Student: The target is a DUF3219 family protein from Bacillales.

Target sequence: MDQTIIINDMEINAFNVQVGSTRKNGVTRITLSFDFEVTHAAYHDVTTLLYKNDFRVKVPEKNLEFPAAISSYSTSVVNLYEPGAVGNFNLELTEKE

Starting binder: GELRVSLRFIYDKDNKLIIYIYIYRKNDGKSEILKEYEIVVDKDEEEAKKLAIELANKLKENQ

Structure prediction before any mutation:
Amino acid sequence: MDQTIIINDMEINAFNVQVGSTRKNGVTRITLSFDFEVTHAAYHDVTTLLYKNDFRVKVPEKNLEFPAAISSYSTSVVNLYEPGAVGNFNLELTEKE
Amino acid sequence: GELRVSLRFIYDKDNKLIIYIYIYRKNDGKSEILKEYEIVVDKDEEEAKKLAIELANKLKENQ
Repeated sequence: MDQTIIINDMEINAFNVQVGSTRKNGVTRITLSFDFEVTHAAYHDVTTLLYKNDFRVKVPEKNLEFPAAISSYSTSVVNLYEPGAVGNFNLELTEKE
Repeated sequence: GELRVSLRFIYDKDNKLIIYIYIYRKNDGKSEILKEYEIVVDKDEEEAKKLAIELANKLKENQ
């Protein structure tokens, strides 16, 4: 089941969405993990977003909004510079101050 | 099995950043790690993270 996640100004059609928490130095932080597909057309914008590594994340279905950075991501090995190519990304974000 | 690249940022107990990059194959829920790179970061953490993101993206492109 898909839902929209907004990272900065980019709307992402996400699936396998998991919201959790982690604890460090007595502070509990929101964690967010999700999968999404990246097409050839979207690839440059997605990589540009990832380089920022400083996000305002909104999950409207869960009424969540928080600042976050990358804790992990993984991606299928596919040449997204070729037209018609589609890659699968998993992105894990952790709330920051 | 599907070939994947992953990137993970880990802080150890002394708040030192360790960056892991894996190249792995995924078959029916199983993962076989083919390559693992470990980078221990002392200074310039944000620059190190940006370079690691760039490297991971290039690895997925070059197969």

All structures and binding effects here are predicted by computation, with no experimental measurement behind them.

How does the binder fare with L3I/L7E?

Tutor: Computed binding goes down, so the starting design remains the baseline. Both changes lie in the binder's first strand, which pairs with a target strand. I3 still rests against target V77 but loses leucine's backbone hydrogen bond to it. E7 keeps its backbone bonds and adds a hydrogen bond to target Y73, while binder I53 and N57 lose theirs to that tyrosine. A charge may sit poorly beside this ring, though either change could be responsible.

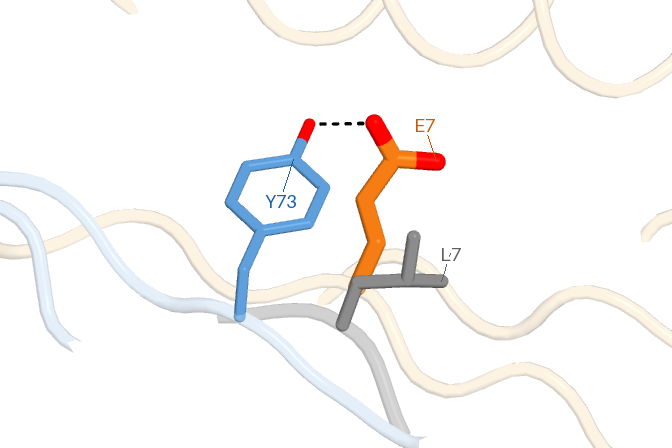
L7E beside target Y73, with the old side chain in gray, the new one in orange and the target in blue. Dashes in these pictures mark polar contacts in a single prediction; the description keeps to bonds found in a majority of the models.

Student: What about R8Y/K60L?

Tutor: The calculation disfavors it. In the first strand, Y8 still touches target S72 but cannot replace arginine's salt bridge to target E92. In the binder's helix, L60 lies against target T75 and V77, giving up lysine's hydrogen bond and packing with target Y43. Both changes remove polar interactions, and their costs cannot be separated.

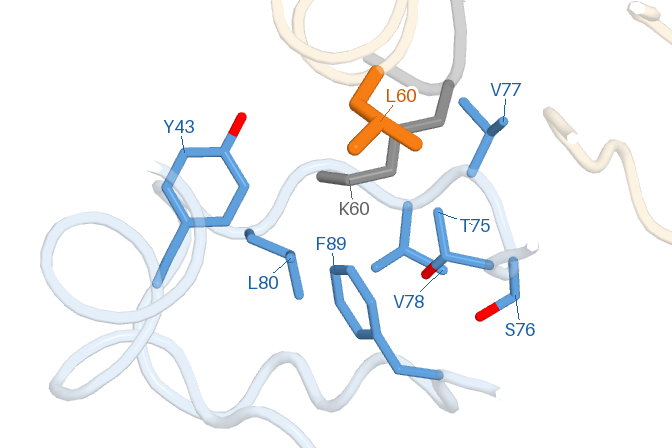
K60L among target residues including Y43, T75 and V77.

Student: And S6G/A56K?

Tutor: This design comes out ahead in the prediction and becomes the baseline. In the helix, A56 only grazes target Y73, whereas the longer lysine lies along target Y73, S74 and T75 and hydrogen bonds to T75. In the first strand, glycine gives up most of serine's contact with target S74, and binder Y24 now packs against that residue and hydrogen bonds to it. Lysine's reach may help, and glycine may make room for Y24, but neither is tested alone.

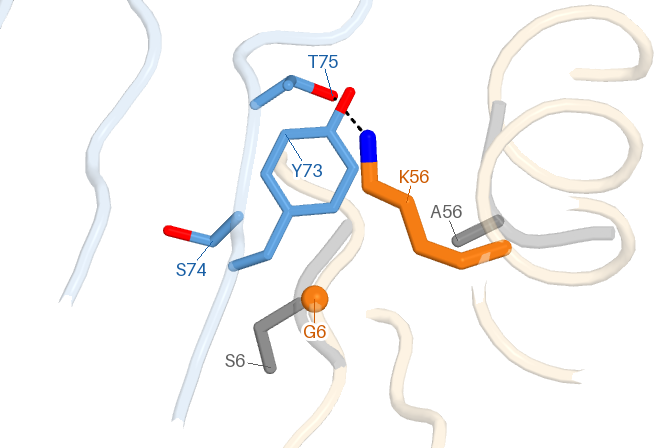
A56K and S6G with target Y73, S74 and T75.

Student: With those in place, what does R4T do?

Tutor: Computed binding goes down sharply. From the first strand, R4 hydrogen bonds to target S74 and N88 and lies against target T75 and S76. With threonine, no reliable arrangement of the complex emerges, so its contacts are unknown. A short, branched side chain probably cannot span those partners.

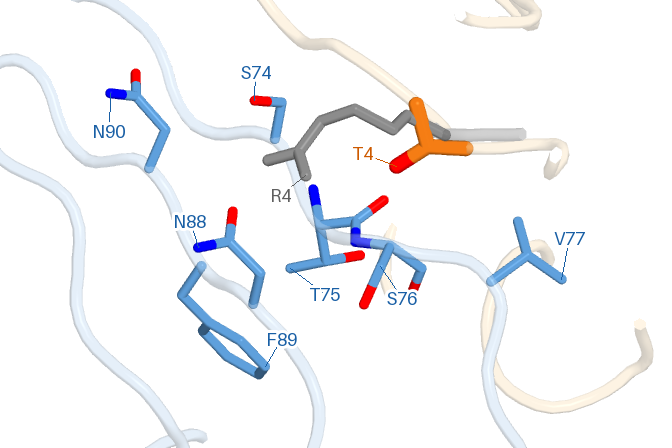
R4T overlaid on the earlier design's pose, near target S74, T75, S76 and N88.

Student: How does G6L/E38I compare?

Tutor: It is far inferior by the score, and the binder cannot be placed with confidence. G6 sits close to target Y73 and S74, while E38, in the binder's third strand, has no lasting contact with the target. Leucine might crowd the paired strands, or isoleucine might disturb the binder's own fold, but both ideas are conjecture.

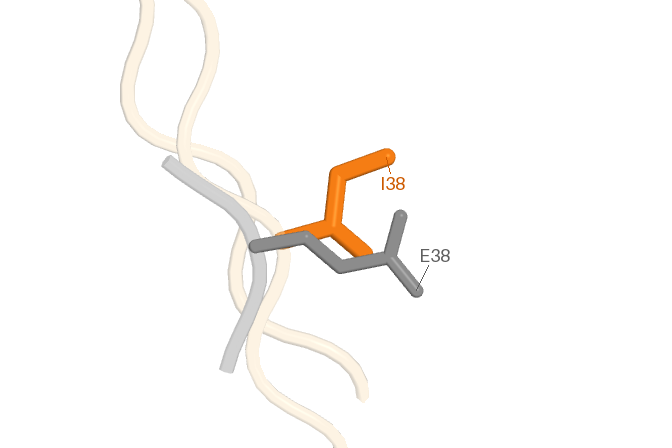
E38I overlaid on the earlier design's pose, with no target residue near enough to draw.

Student: What happens with R4F/R8K?

Tutor: The design falls far behind in the prediction. F4 covers target T75 and S76, but its ring cannot make arginine's hydrogen bonds to target S74 and N88. K8 stays against target S72, yet loses the hydrogen bond there and the salt bridge to target E92. Binder E61 also loses its hydrogen bond to target Y43. Keeping a positive charge, as at position 8, does not guarantee keeping a salt bridge.

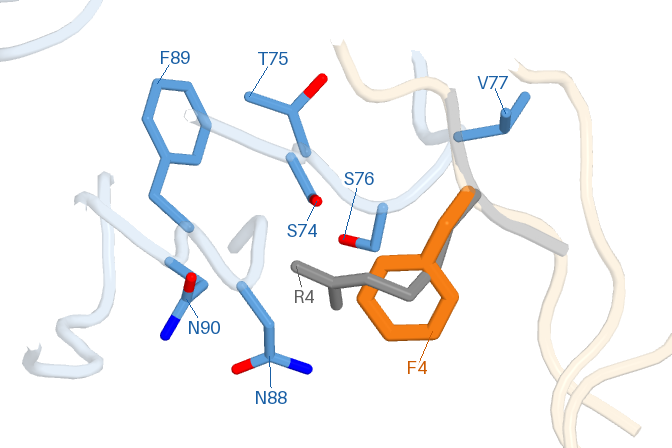
R4F near target S74, T75, S76 and N88.

Student: And K60R?

Tutor: Computed binding goes up, and R60 joins the baseline. The lysine hydrogen bonds to the backbone of target V78. Arginine keeps that link, bonds to target Y43 and the backbone of target S76, and settles against target V77 and L80. Its broad guanidinium group can donate hydrogen bonds in several directions, which plausibly suits this spot where the target's strand becomes a loop.

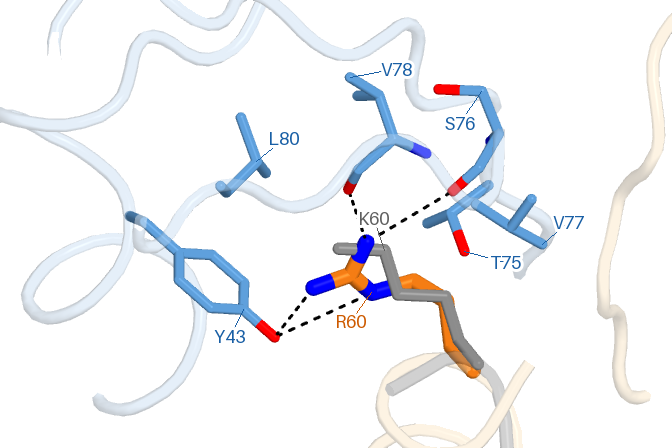
K60R with target Y43, S76, V77, V78 and L80.

Student: Where does L7I/K50G land?

Tutor: It is strongly disfavored by the calculation. I7 retains leucine's contacts with target S72 and Y73. In the helix, K50 leans on target Y51, which glycine hardly reaches. Packing also disappears between binder K56 and target T75, and between binder R60 and target V77. Glycine may loosen the helix, or isoleucine's branching may fit less well; this pair cannot distinguish the two.

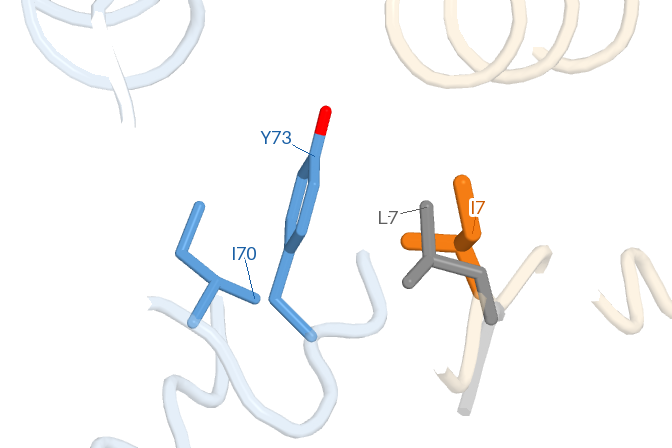
L7I beside target I70 and Y73.

Student: What is the result for L3Y/K50M?

Tutor: By the score, it is inferior to the baseline. Y3 preserves both the backbone bond and the packing with target V77. M50 largely loses lysine's contact with target Y51, although binder I53 now meets that ring. The loss at position 50 could matter, but so could the bulkier residue at position 3.

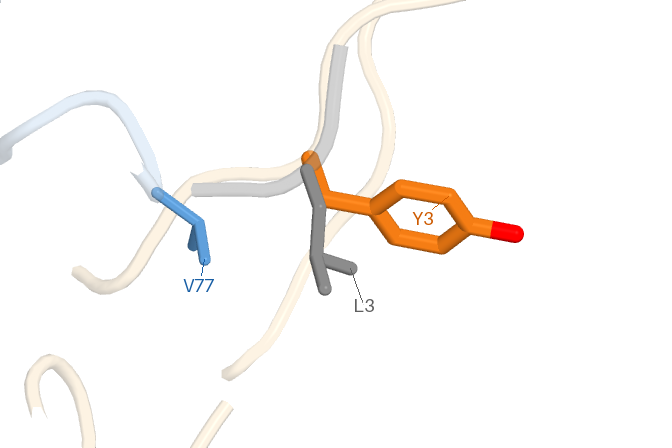
L3Y next to target V77.

Student: What about R4F by itself?

Tutor: Computed binding goes down. Phenylalanine again lies over target T75 and S76 without the hydrogen bonds to target S74 and N88. Because the change stands alone here, it suggests that nonpolar contact does not make up for arginine's polar links.

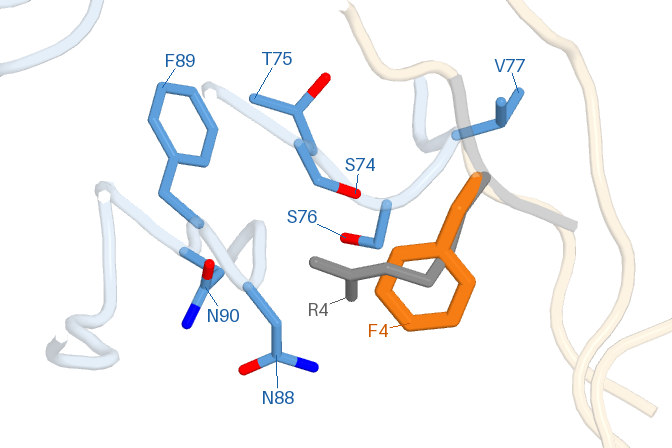
R4F with target S74, T75, S76 and N88 around it.

Student: How does Q63H do?

Tutor: It comes out behind in the prediction. At the binder's C-terminal tip, histidine touches target V77 just as glutamine does. Nearby, however, binder R60 loses its packing with V77 and its bond to the backbone of target S76, so the cost may be indirect.

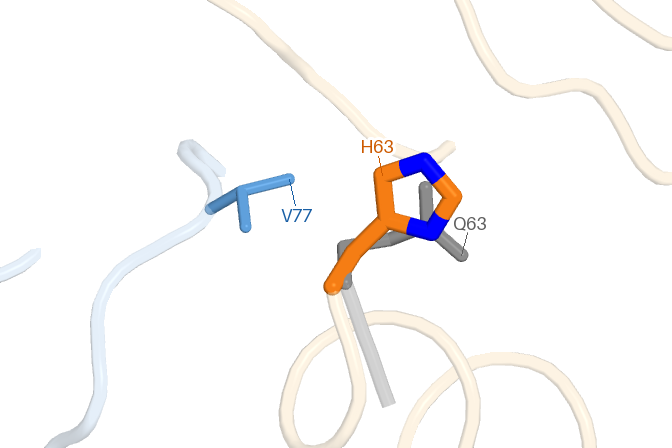
Q63H beside target V77.

Student: And R4A?

Tutor: The calculation disfavors it heavily and gives no dependable binding geometry. Alanine's methyl group can neither hydrogen bond to target S74 and N88 nor offer much surface to target T75. Together with threonine and phenylalanine, this suggests that both length and polar groups matter at binder position 4.

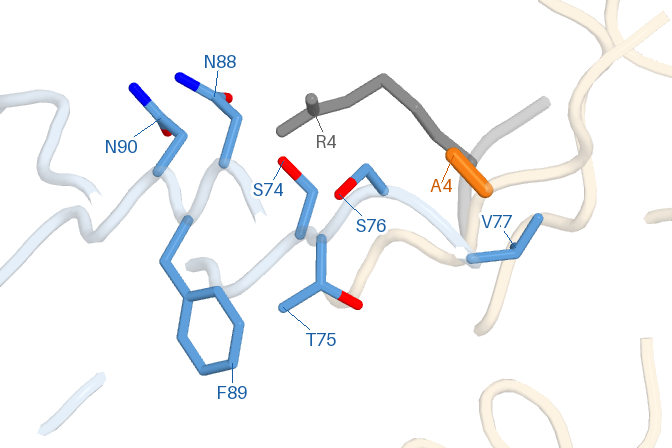
R4A placed on the earlier design's pose, near target S74, T75 and N88.

Student: What comes of Y24L/Q63Y?

Tutor: Computed binding goes down a long way. Y24, in the binder's second strand, touches and hydrogen bonds to target S74, whereas leucine, shorter and without a hydroxyl, makes no persistent target contact. Y63 stays against target V77, but binder R60 no longer does. Either loss could contribute.

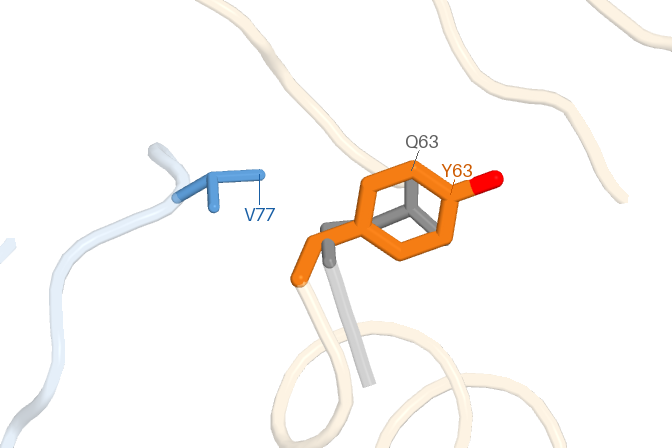
Q63Y next to target V77.

Student: And with Q63F?

Tutor: That design is inferior by the score. Phenylalanine keeps the contact with target V77, while binder R60 loses the same links to target S76 and V77 as with histidine. Every ring tried at position 63 coincides with R60 losing its packing on V77, which may reflect competition for space.

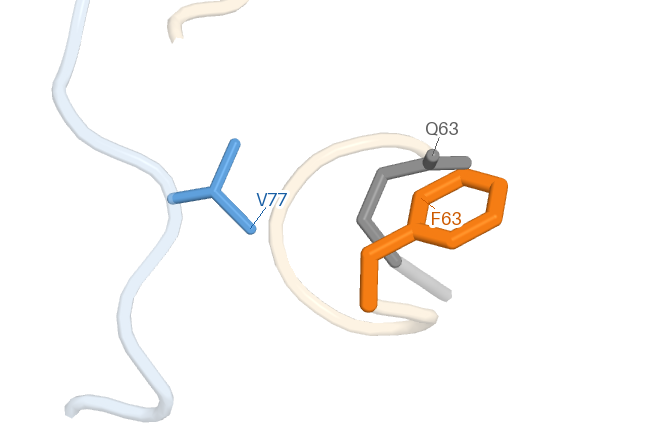
Q63F alongside target V77.

Student: What does R60A do?

Tutor: It is favored by the calculation, so A60 replaces R60 in the baseline. Arginine's side-chain contacts with target Y43, S76, V77, V78 and L80 disappear, and alanine instead makes a backbone-to-backbone hydrogen bond with target V78. Along the helix, binder I53 gains packing with target Y51 and Y73, and binder N57 with target Y73. A small, helix-friendly residue may let the helix seat better. Arginine's advantage over lysine therefore does not mean that a long side chain is required.

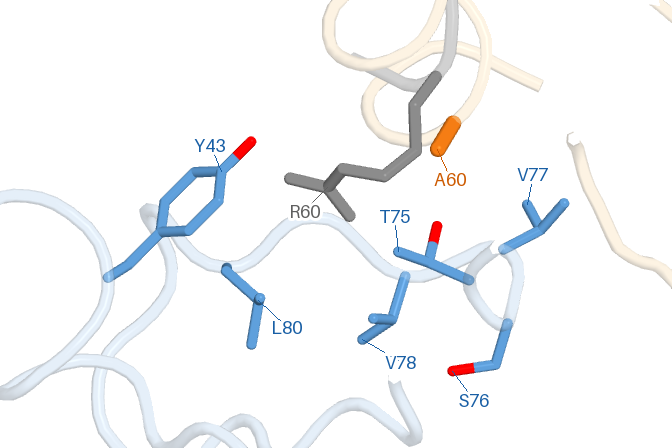
R60A among target Y43, S76, V77, V78 and L80.

Student: From there, how does N57M fare?

Tutor: It comes out far behind in the prediction. In the helix, N57 both touches and hydrogen bonds to target Y73. Methionine keeps the contact and reaches target T47, but the hydrogen bond is gone, and binder L7 and I53 stop packing against Y73. Asparagine's small amide may help organize the interface around that tyrosine.

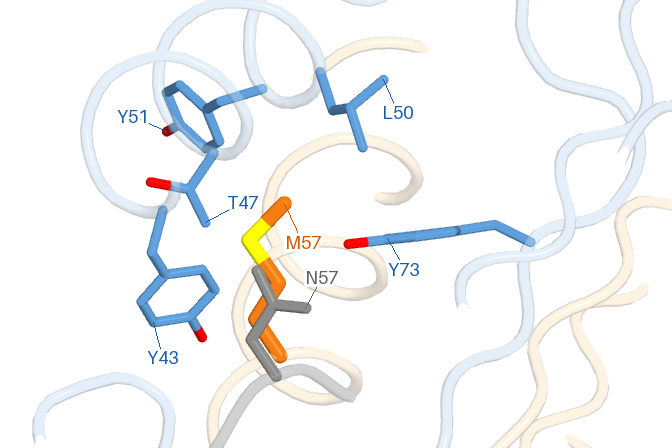
N57M with target T47, Y51 and Y73 nearby.

Student: What about Y11Q?

Tutor: Computed binding is essentially unchanged, and the baseline keeps Y11. At this first-strand position, both tyrosine and glutamine only brush target K24, so there seems to be little to gain or lose.

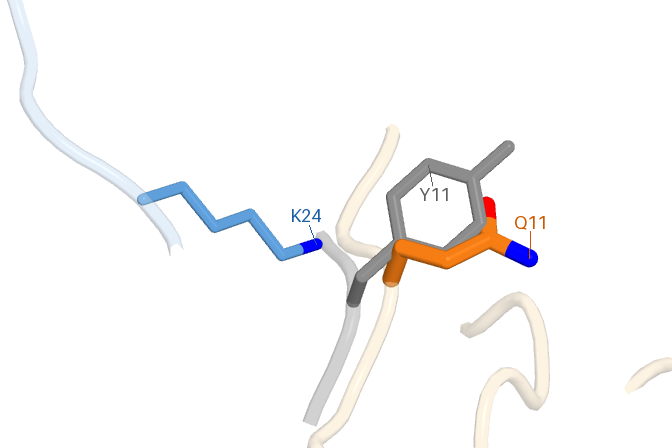
Y11Q near target K24.

Student: And R4T/A60Y?

Tutor: Computed binding goes down steeply. T4 loses the hydrogen bonds to target S74 and N88 and only skims the target strand. Y60 packs against target Y43, T75 and V77 but lacks alanine's backbone bond to target V78, and binder K56 loses its packing with target T75. R4T alone is already very costly in an earlier baseline, so tyrosine's share is unclear.

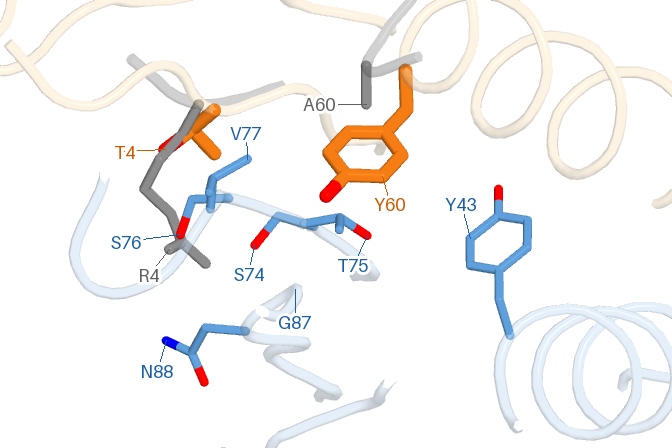
A60Y and R4T with target Y43, S74, T75, V77 and N88.

Student: Which design is best overall?

Tutor: The one carrying S6G/A56K/K60A, with position 60 reached by way of arginine. Its computed binding is far above that of the starting design, and its interface is predicted with confidence.

Final binder: GELRVGLRFIYDKDNKLIIYIYIYRKNDGKSEILKEYEIVVDKDEEEAKKLAIELKNKLAENQ

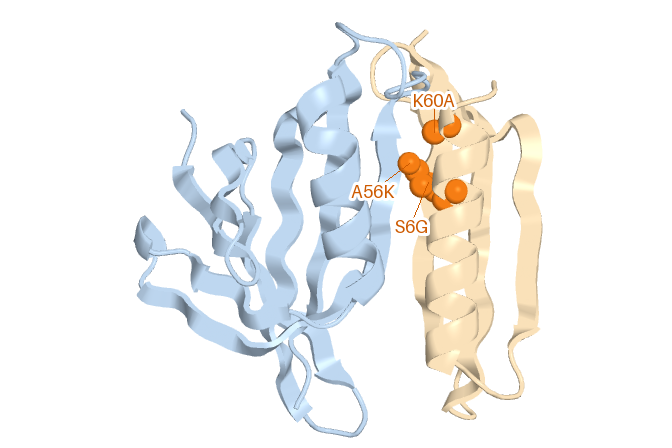
The whole final complex, with the target in pale blue, the binder in pale orange and side chains that differ from the start as orange spheres.

Student: So what does this target want from a binder?

Tutor: The predictions favor a strand whose backbone pairs with target S71, Y73, T75 and V77, here through the hydrophobic binder residues F9, L7, V5 and L3. On that strand they favor arginine at position 4, reaching target S74 and N88. Arginine at position 8, facing target E92, also looks useful, although it is only ever replaced alongside another change.

On the binder's helix, they favor a small polar asparagine at 57 against target Y73, and alanine at 60 next to target V78. The best design also sets hydrophobic I53 against target Y51 and Y73, and E61 against target Y43 and Y81. A long lysine at 56 and glycine at 6 are supported as a pair.

The predictions argue against short or nonpolar residues at binder position 4 and methionine at 57, and against rings at 63, at least while R60 is present. Paired changes also suggest caution about a charge at 7, bulk at 6, or replacing binder Y24 or K50.